The target is a radical SAM protein from Gammaproteobacteria.

Target sequence: MDLQGHLLYIDITQICGIGCAFCMYADKHKAGISMELSTLARENLARLINAPEVKRISVSGEGEPLNNAKVFHEILGLSEGGKCFEFITSGFYPHDKMADFYDATNRIVSGNGDTCNIRLSADSHHIEKVKWRAHGFSLDYLRRRRPSGLSFSFRSIDTERDFTREYLKSELARWGVEATIEPRSVLE

Starting minibinder sequence: MRFLYVALSGRSFVLDVSEDGDVLVFELSPDPPDGRPITDREVERIVRAFFRENNPKKKKIRFKN

Backbone model:
């Protein structure tokens, strides 16, 4: 049976990492674990990533996968090429650190003959909790740096599409970026 | 529809999702890394992680070796 050309999901962390002074979720996720690449996990991932029927690979987590960016980059390094990766994140790093993450990600995927779509969460809950908003910054990064292996998309929840659309319009204006953006559902 | 999933432990699974939203989970790994069988709680956790916890629809979940 054909797997429809996508459909490997990889959970790399339970750790949320989006802290605020009152956030009960931050306490709940402090005890979470992150993936460690044992010999078995590495062998298993390499076999699945490089299977000919696997074309699209989504890396995310029960928490915020930027908390395990090192393992994400190691996972990318297992690819022999021709894969479309997706990384789903709130983008909560300061802008210089986000740029470093994008640069490293682009270096690995473009070097392997892969691509990576960075999917930024743009619902009201994530936007309220992050100090550093990556949305406009990332489009400015894309425009200025033209990373050959990266693309960006924005995740919304179904009940907030209008909110997300207006937020992104505001961020584009703030960064002087001309574009029309349609938010994407979780499985798009 | 079928999806491949790798959990935090490195264990791999097939998730077979019906049009009605029922999920059947098969473990793909020949041996679990720590030598113990997966529990119903762990299967449920995998399905939630896959659907990002905010899926409003109930899912009927069955594990199959």
């Amino acid at each position: 049976m054909d797997l429809q050309g996508h459909l490997l999901y990889i959970d790399i962390t339970q750790i949320c990492g989006i802290g605020c002074a009152f956030c009960m979720y931050a306490d709940k996720h402090k005890a979470g674990i992150s993936m460690e690449l044992s010999t078995l996990a590495r062998e298993n991932l390499a076999r699945l990533i490089n299977a000919p029927e696997v074309k699209r690979i989504s890396v995310s987590g029960e928490g915020e996968p930027l908390n395990n960016a090192k393992v994400f980059h190691e996972i990318l390094g297992l690819s022999e090429g021709g894969k479309c990766f997706e990384f789903i994140t709130s983008g909560f790093y300061p802008h210089d650190k986000m740029a470093d993450f994008y640069d490293a990600t682009n270096r690995i995927v473009s070097g392997n003959g892969d691509t990576c779509n960075i999917r930024l969460s743009a619902d009201s809950h994530h936007i309220e909790k992050v100090k550093w908003r990556a949305h406009g910054f990332s489009l400015d990064y894309l425009r200025r740096r033209r990373p050959s292996g990266l693309s960006f998309s924005f995740r919304s929840i179904d009940t907030e599409r209008d909110f997300t659309r207006e937020y992104l319009k505001s961020e584009l204006a703030r960064w002087g970026v001309e574009a029309t953006i349609e938010p994407r559902s979780v499985l798009e | 529809m079928r999806f491949l999933y790798v959990a935090l432990s490195g264990r791999s699974f097939v998730l077979d999702v019906s049009e009605d939203g029922d999920v059947l989970v098969f473990e793909l790994s020949p041996d679990p890394p720590d030598g113990r069988p997966i529990t119903d709680r762990e299967v449920e956790r995998i399905v939630r992680a896959f659907f990002r916890e905010n899926n409003p629809k109930k899912k009927k979940i069955r594990f199959k070796n």

Every structure and every judgment of binding here was computed, and none was measured in an experiment.

## Mutant 1: positions 4 and 8

The first mutant changed binder leucine 4 to histidine and leucine 8 to asparagine. In the first strand, Leu4 had touched target Leu3 and Leu8 and formed backbone hydrogen bonds with Leu7 and Tyr9. The binder's own Leu8, in a loop, had lain against target Asp11, Ile12, Thr13, Gln14, Ile33 and Met35.

The pair was predicted to bind worse, and the starting design remained the parent. No reliable binding arrangement emerged. Polar groups probably suited these partly greasy surfaces poorly, though either replacement could have been responsible.

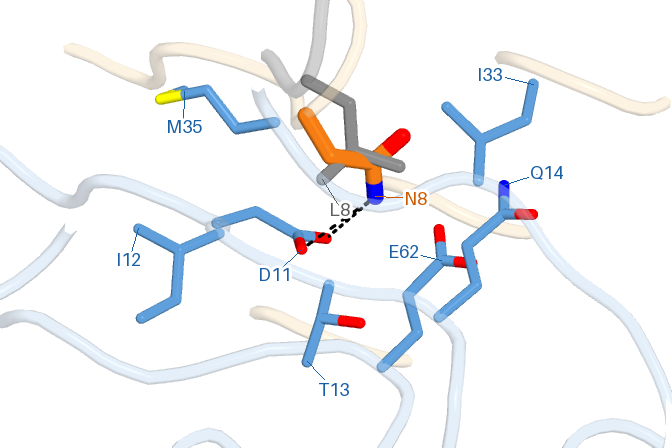
Leucine 8 to asparagine near target Asp11, Ile33 and Met35, with the old side chain gray, the new one orange and target residues blue. Dashes in these pictures mark polar contacts in a single prediction; the description keeps to bonds found in a majority of the models.

## Mutant 2: positions 7 and 8

Alanine 7 to serine altered a binder residue that had only grazed target Asp11 and Met35, while leucine 8 to methionine altered its well-packed neighbor.

These replacements were predicted to destabilize the complex and were dropped. Again the binder could not be placed with confidence. Methionine is nonpolar, so leucine's shape may have mattered, but the serine could equally have been the cause.

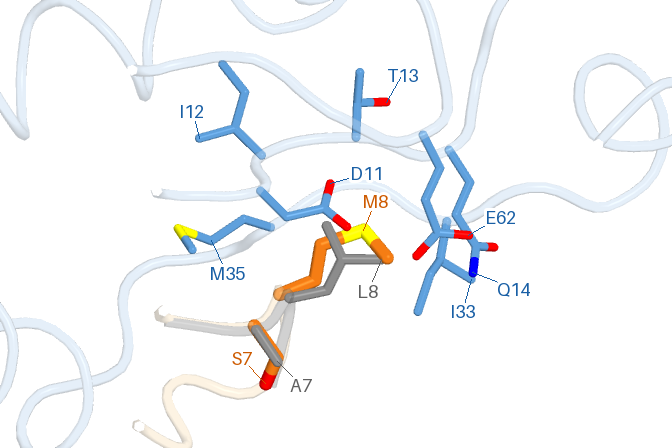
Leucine 8 to methionine and alanine 7 to serine, beside target Asp11, Gln14 and Met35.

## Mutant 3: position 12

Serine 12 to alanine removed a hydroxyl from the binder's second strand, where it had brushed Asn44, Arg47 and Leu48 of a target helix.

This mutant was predicted to bind better and became the parent. Ala12 settled against Asn44, while binder Leu28 reached target Leu48 and binder Asn55 reached target Leu187. A methyl group was probably easier to bury than a hydroxyl with no evident partner across the interface.

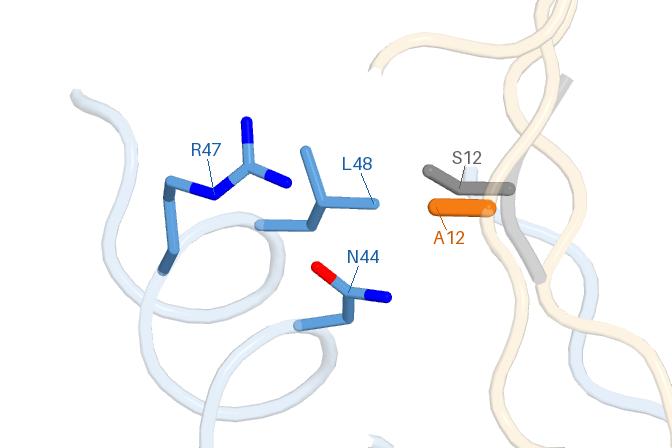
Serine 12 to alanine, facing target Asn44, Arg47 and Leu48.

## Mutant 4: position 53

Glutamate 53 to glutamine neutralized a residue in the binder's helix that had touched target Tyr9 and formed a salt bridge with Arg155.

Predicted binding was essentially unchanged, so the parent stayed. Gln53 lay against target Ser60, and binder Asn54 took up contact with Tyr9. The salt bridge thus appeared dispensable, or at least easily compensated.

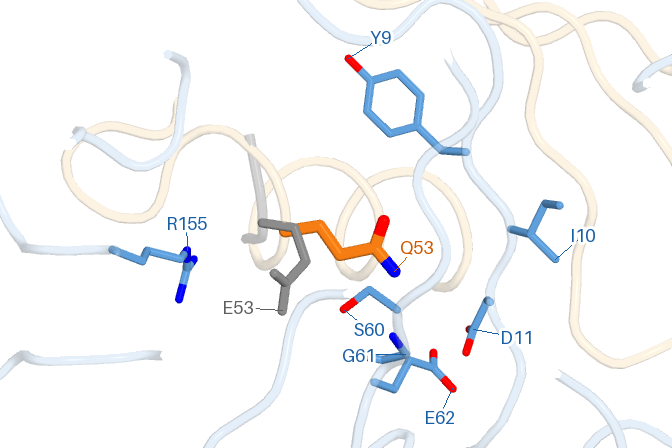
Glutamate 53 to glutamine among target Tyr9, Ser60 and Arg155.

## Mutant 5: position 49

Alanine 49 to methionine lengthened a helix side chain that had rested on target Glu62.

The complex was predicted to be about as stable as before, and methionine was not adopted. Met49 extended to target Tyr9 and Gly61 as well, but binder Asn55 left target Leu187. The gain and loss may have canceled.

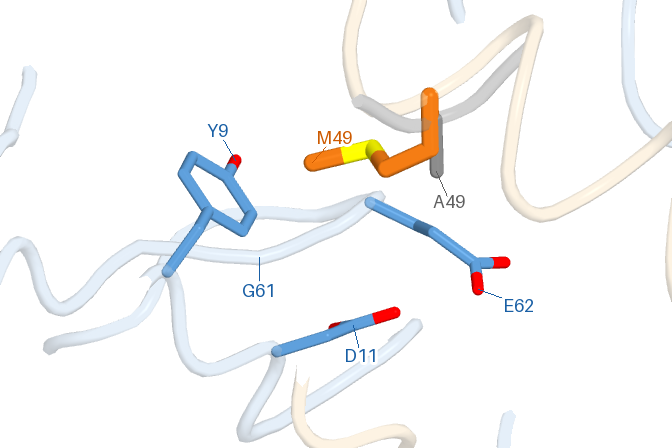
Alanine 49 to methionine near target Tyr9, Gly61 and Glu62.

## Mutant 6: positions 4 and 28

This mutant combined leucine 4 to phenylalanine with leucine 28 to valine. Binder Leu4 had paired with the target backbone and touched target Leu8; Leu28, in the third strand, had touched target Leu48.

It was predicted to bind much like the parent, which was retained. Phe4 kept the backbone pairing and added target His6, Leu48 and Val54, while Val28 traded its packing for a backbone hydrogen bond to target Arg47. Position 4 evidently had room for a ring.

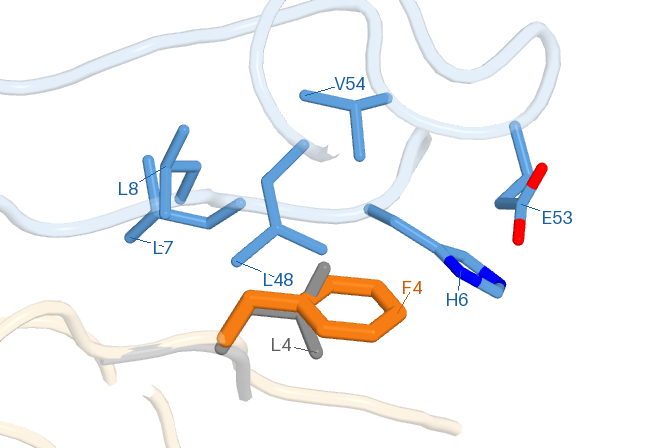
Leucine 4 to phenylalanine beside target His6, Leu8, Leu48 and Val54.

## Mutant 7: positions 4 and 52

Leucine 4 to serine shortened the side chain against target Leu8. Arginine 52 to tyrosine replaced a helix residue that had only skimmed target Glu62.

Worse binding was predicted, and both were discarded. Ser4 kept the backbone pairing and the Leu8 contact and hydrogen-bonded to target His6. Tyr52 met target Phe22 and Met24, and binder Glu53 lost target Tyr9. Less nonpolar surface at position 4, or a tyrosine tugging the helix aside, could explain the result.

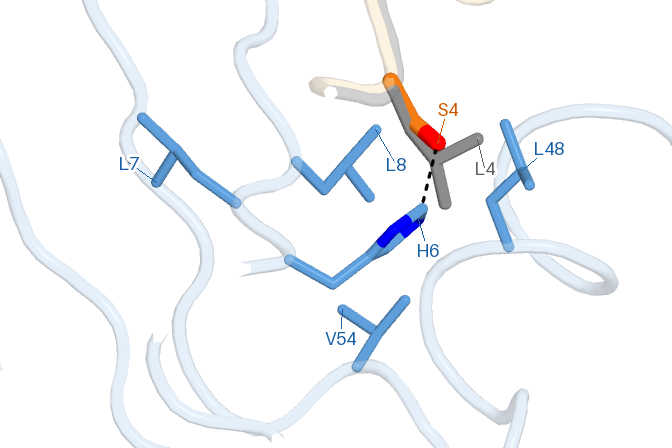
Leucine 4 to serine near target His6, Leu7 and Leu8.

## Mutant 8: positions 28 and 50

Leucine 28 to phenylalanine came with phenylalanine 50 to serine. Binder Leu28 had touched target Leu48, and Phe50, in the helix, had leaned on target Tyr9.

The mutant was predicted to destabilize the complex and was set aside. Phe28 covered target Arg47 and Leu48, and binder Arg2 and Pro30 gained contacts, but Ser50 made no lasting contact and Asn55 lost target Leu187. Removing the ring against Tyr9 was the likelier cost, although it was not tested alone.

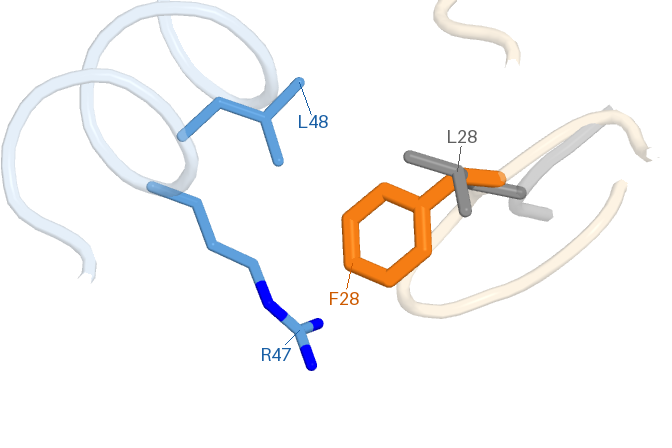
Leucine 28 to phenylalanine by target Arg47 and Leu48.

## Mutant 9: positions 6 and 53

Next came valine 6 to aspartate and glutamate 53 to tyrosine. Binder Val6 had hydrogen-bonded to the backbone of target Tyr9 and Asp11, with its side chain on Leu45. Glu53 had engaged target Tyr9 and Arg155.

This mutant was predicted to bind far worse, and the parent stood. No dependable complex was modelled. Aspartate favors strands poorly and would have put a charge against Leu45, though the bulky tyrosine may have contributed too.

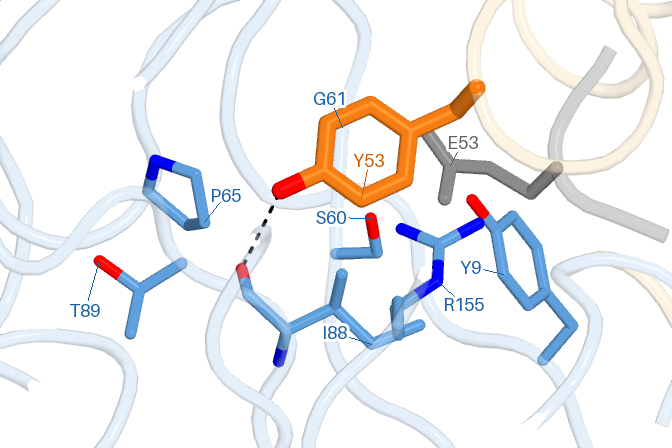
Glutamate 53 to tyrosine among target Tyr9, Ser60 and Arg155.

## Mutant 10: positions 8 and 52

Leucine 8 to isoleucine reshaped the binder side chain spanning target Asp11 to Gln14 and Ile33 to Met35. Arginine 52 to histidine changed the residue grazing target Glu62.

Together they were predicted to make little difference, and neither was kept. Ile8 retained all of leucine's partners except Ile12, and His52 had no persistent contact. Binder Glu53 gained target Ser60, while Asn55 lost target Leu187. A branched, leucine-sized side chain seemed adequate at position 8.

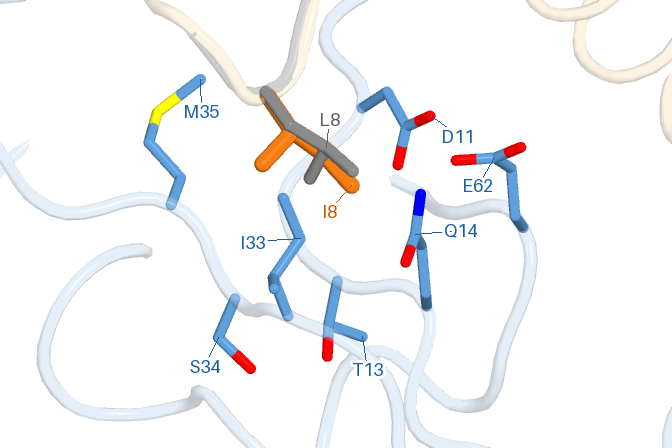
Leucine 8 to isoleucine against target Asp11, Gln14, Ile33 and Met35.

## Mutant 11: positions 32 and 53

Proline 32 to asparagine changed a binder loop residue with no lasting target contact. Glutamate 53 to alanine removed the side chain that had met target Tyr9 and Arg155.

The pair was predicted to stabilize the complex, making this the new parent. The binder shifted, and Ala53 packed on target Gly61 and Glu62 and made a backbone hydrogen bond to Ser60. Binder Phe3 and Asn54 gained target Tyr9. A small, uncharged residue plausibly let the helix approach this acidic loop, though Asn32, still out of contact, may have helped indirectly.

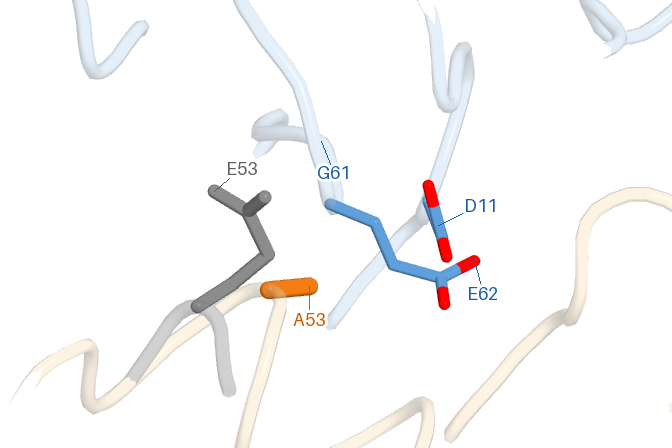
Glutamate 53 to alanine near target Asp11, Gly61 and Glu62, with the old binder laid onto the new pose.

## Mutant 12: positions 8 and 14

Leucine 8 to phenylalanine enlarged the binder's loop residue beside target Ile33 and Met35. Valine 14 to aspartate put a charge in the second strand, where valine had touched target Met1.

Far worse binding was predicted, so the parent was kept. The binder moved: Phe8 gained a backbone hydrogen bond with target Asp11 but lost Ile12, Thr13 and Ser34, and Asp14 left Met1. Binder Arg45 formed a salt bridge with target Glu62, yet Phe50 lost target Tyr9 and Ala53 lost its bond to Ser60. Either replacement could have unseated the helix.

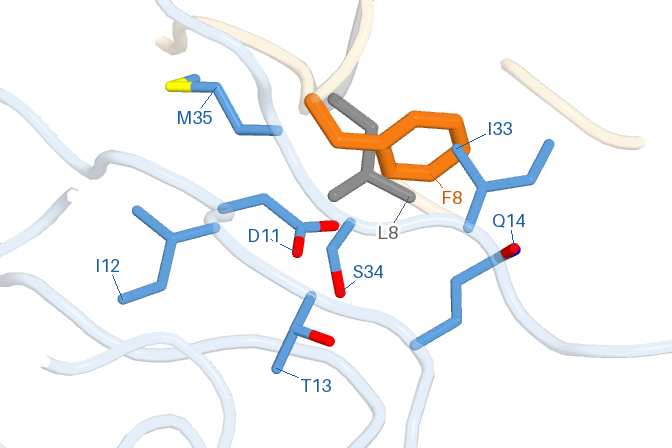
Leucine 8 to phenylalanine beside target Asp11, Gln14, Ile33 and Met35.

## Mutant 13: positions 5 and 43

Tyrosine 5 to phenylalanine was paired with valine 43 to alanine. Binder Tyr5 had packed on target Tyr9 and Asp11 and hydrogen-bonded to the latter; Val43, in the helix, had no regular target contact.

This mutant was predicted to bind better and took over as the parent. Phe5 kept the packing without the hydrogen bond, and Ala43 stayed out of contact. Binder Phe3 lost target Leu7, and binder Leu8 lost target Ser34. The contacts did not explain the gain, but they suggested that the ring mattered more than its hydroxyl.

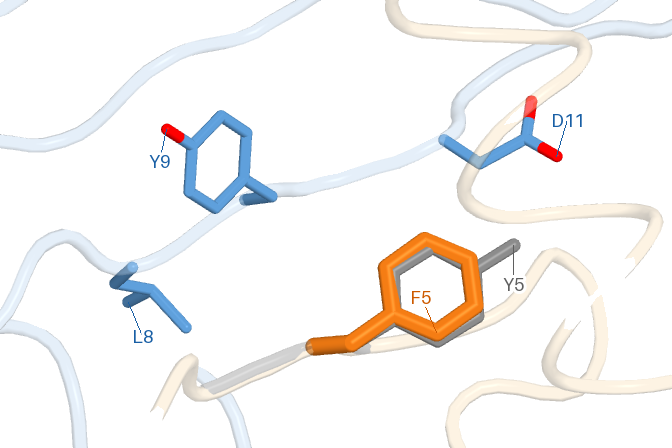
Tyrosine 5 to phenylalanine next to target Tyr9 and Asp11.

## Mutant 14: positions 12 and 52

Alanine 12 to glutamate and arginine 52 to tyrosine replaced binder residues that had packed on target Asn44 and Glu62, respectively.

They were predicted to destabilize the complex severely and were not carried forward. Glu12 formed a salt bridge with target Arg47 and touched Leu48, while Tyr52 again reached target Met24. The binder shifted, with its Arg45 and Ala49 bonding to target Tyr25 and Ala53 leaving target Ser60, Gly61 and Glu62. New polar contacts apparently could not make up for displacing the helix.

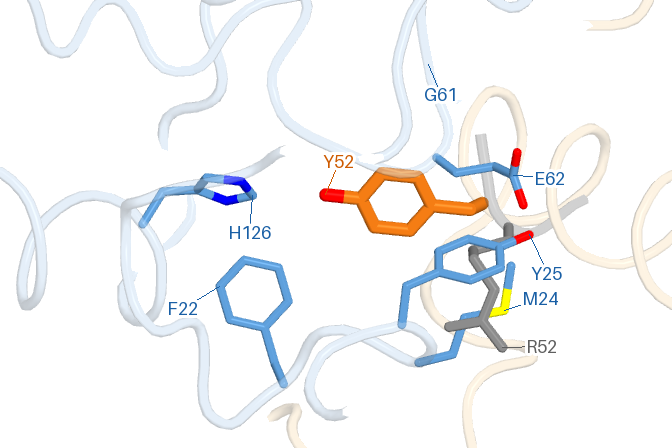
Arginine 52 to tyrosine near target Phe22, Met24, Tyr25 and Glu62.

## Mutant 15: position 30

Proline 30 to glutamate placed an acid in a binder loop that had rested on target Arg47.

The prediction showed no real change in binding, and the parent remained. Glu30 formed no lasting contact despite the nearby positive charge, and binder Asn55 lost target Val186. These peripheral contacts probably contributed little.

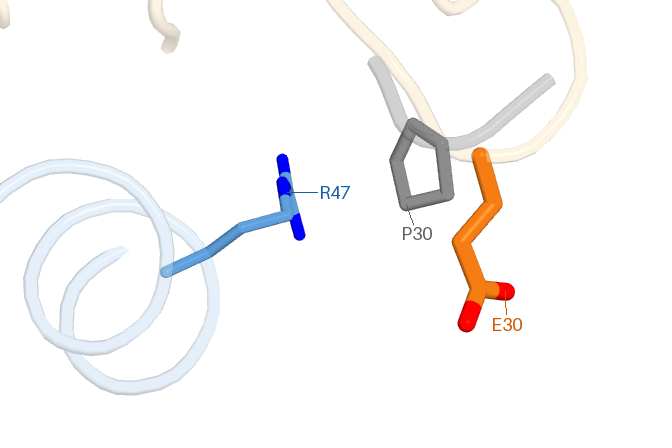
Proline 30 to glutamate near target Arg47.

## Mutant 16: position 6

Valine 6 to tryptophan enlarged the binder side chain that had touched target Leu45 while its backbone paired with Tyr9 and Asp11.

Alone, this replacement was predicted to bind far worse, and it was dropped. No trustworthy placement was found. With aspartate also accompanying a large predicted loss here, the site appeared to need a compact, nonpolar residue.

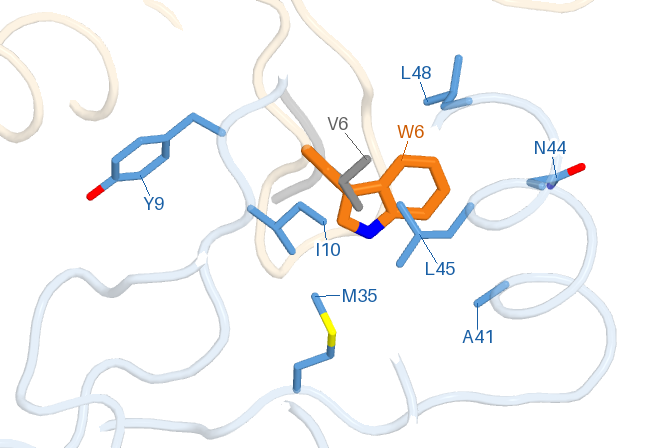
Valine 6 to tryptophan among target Tyr9, Ile10, Leu45 and Leu48.

## Mutant 17: position 58

Lysine 58 to leucine changed a binder loop residue that had made only glancing contact with target Val186.

Predicted stability stayed about level, and the parent was retained. Leu58 found no steady partner, and binder Asn55 lost Val186. This edge seemed to offer leucine nothing to settle into.

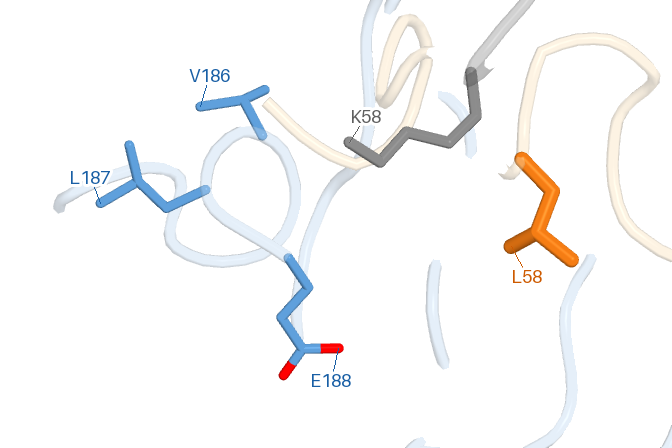
Lysine 58 to leucine near target Val186, Leu187 and Glu188.

## The best design and what the predictions favor

Mutant 13 was the best overall, carrying Phe5, Ala12, Asn32, Ala43 and Ala53. It was predicted to bind far better than the starting design, with a confidently modelled interface.

Final sequence: MRFLFVALSGRAFVLDVSEDGDVLVFELSPDNPDGRPITDREAERIVRAFFRANNPKKKKIRFKN

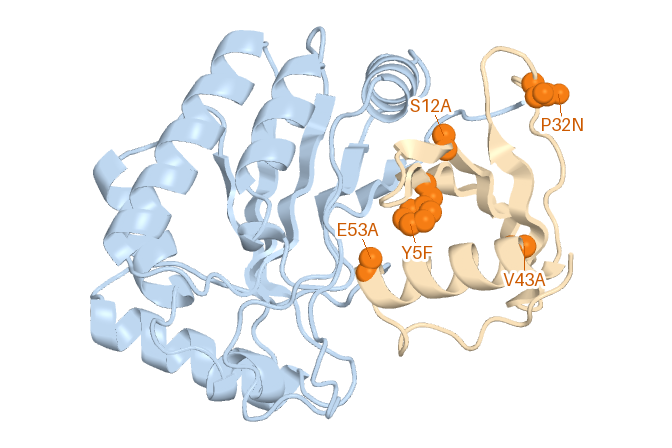
The final complex, with the target pale blue, the binder pale orange and side chains that differ from the start as orange spheres.

The predictions favor a binder strand whose positions 4 and 6 pair with the target backbone at Tyr9 and Asp11. They favor leucine at 4, with phenylalanine tolerated, an aromatic ring at 5, compact valine at 6 against target Leu45, and leucine or isoleucine at 8 beside target Ile33 and Met35. Alanine suits position 12 against target Asn44. In the helix, they favor phenylalanine at 50 on target Tyr9 and alanine at 53 against target Ser60 to Glu62.

The clearest thing to avoid is bulk at position 6. Charge at 6, 12 or 14, polar residues at 4, 8 or 50, methionine or phenylalanine at 8, and tyrosine at 52 or 53 are also suspect, though each was tested only alongside another replacement. Overall, the predictions favor snug nonpolar packing around the paired strand over added salt bridges.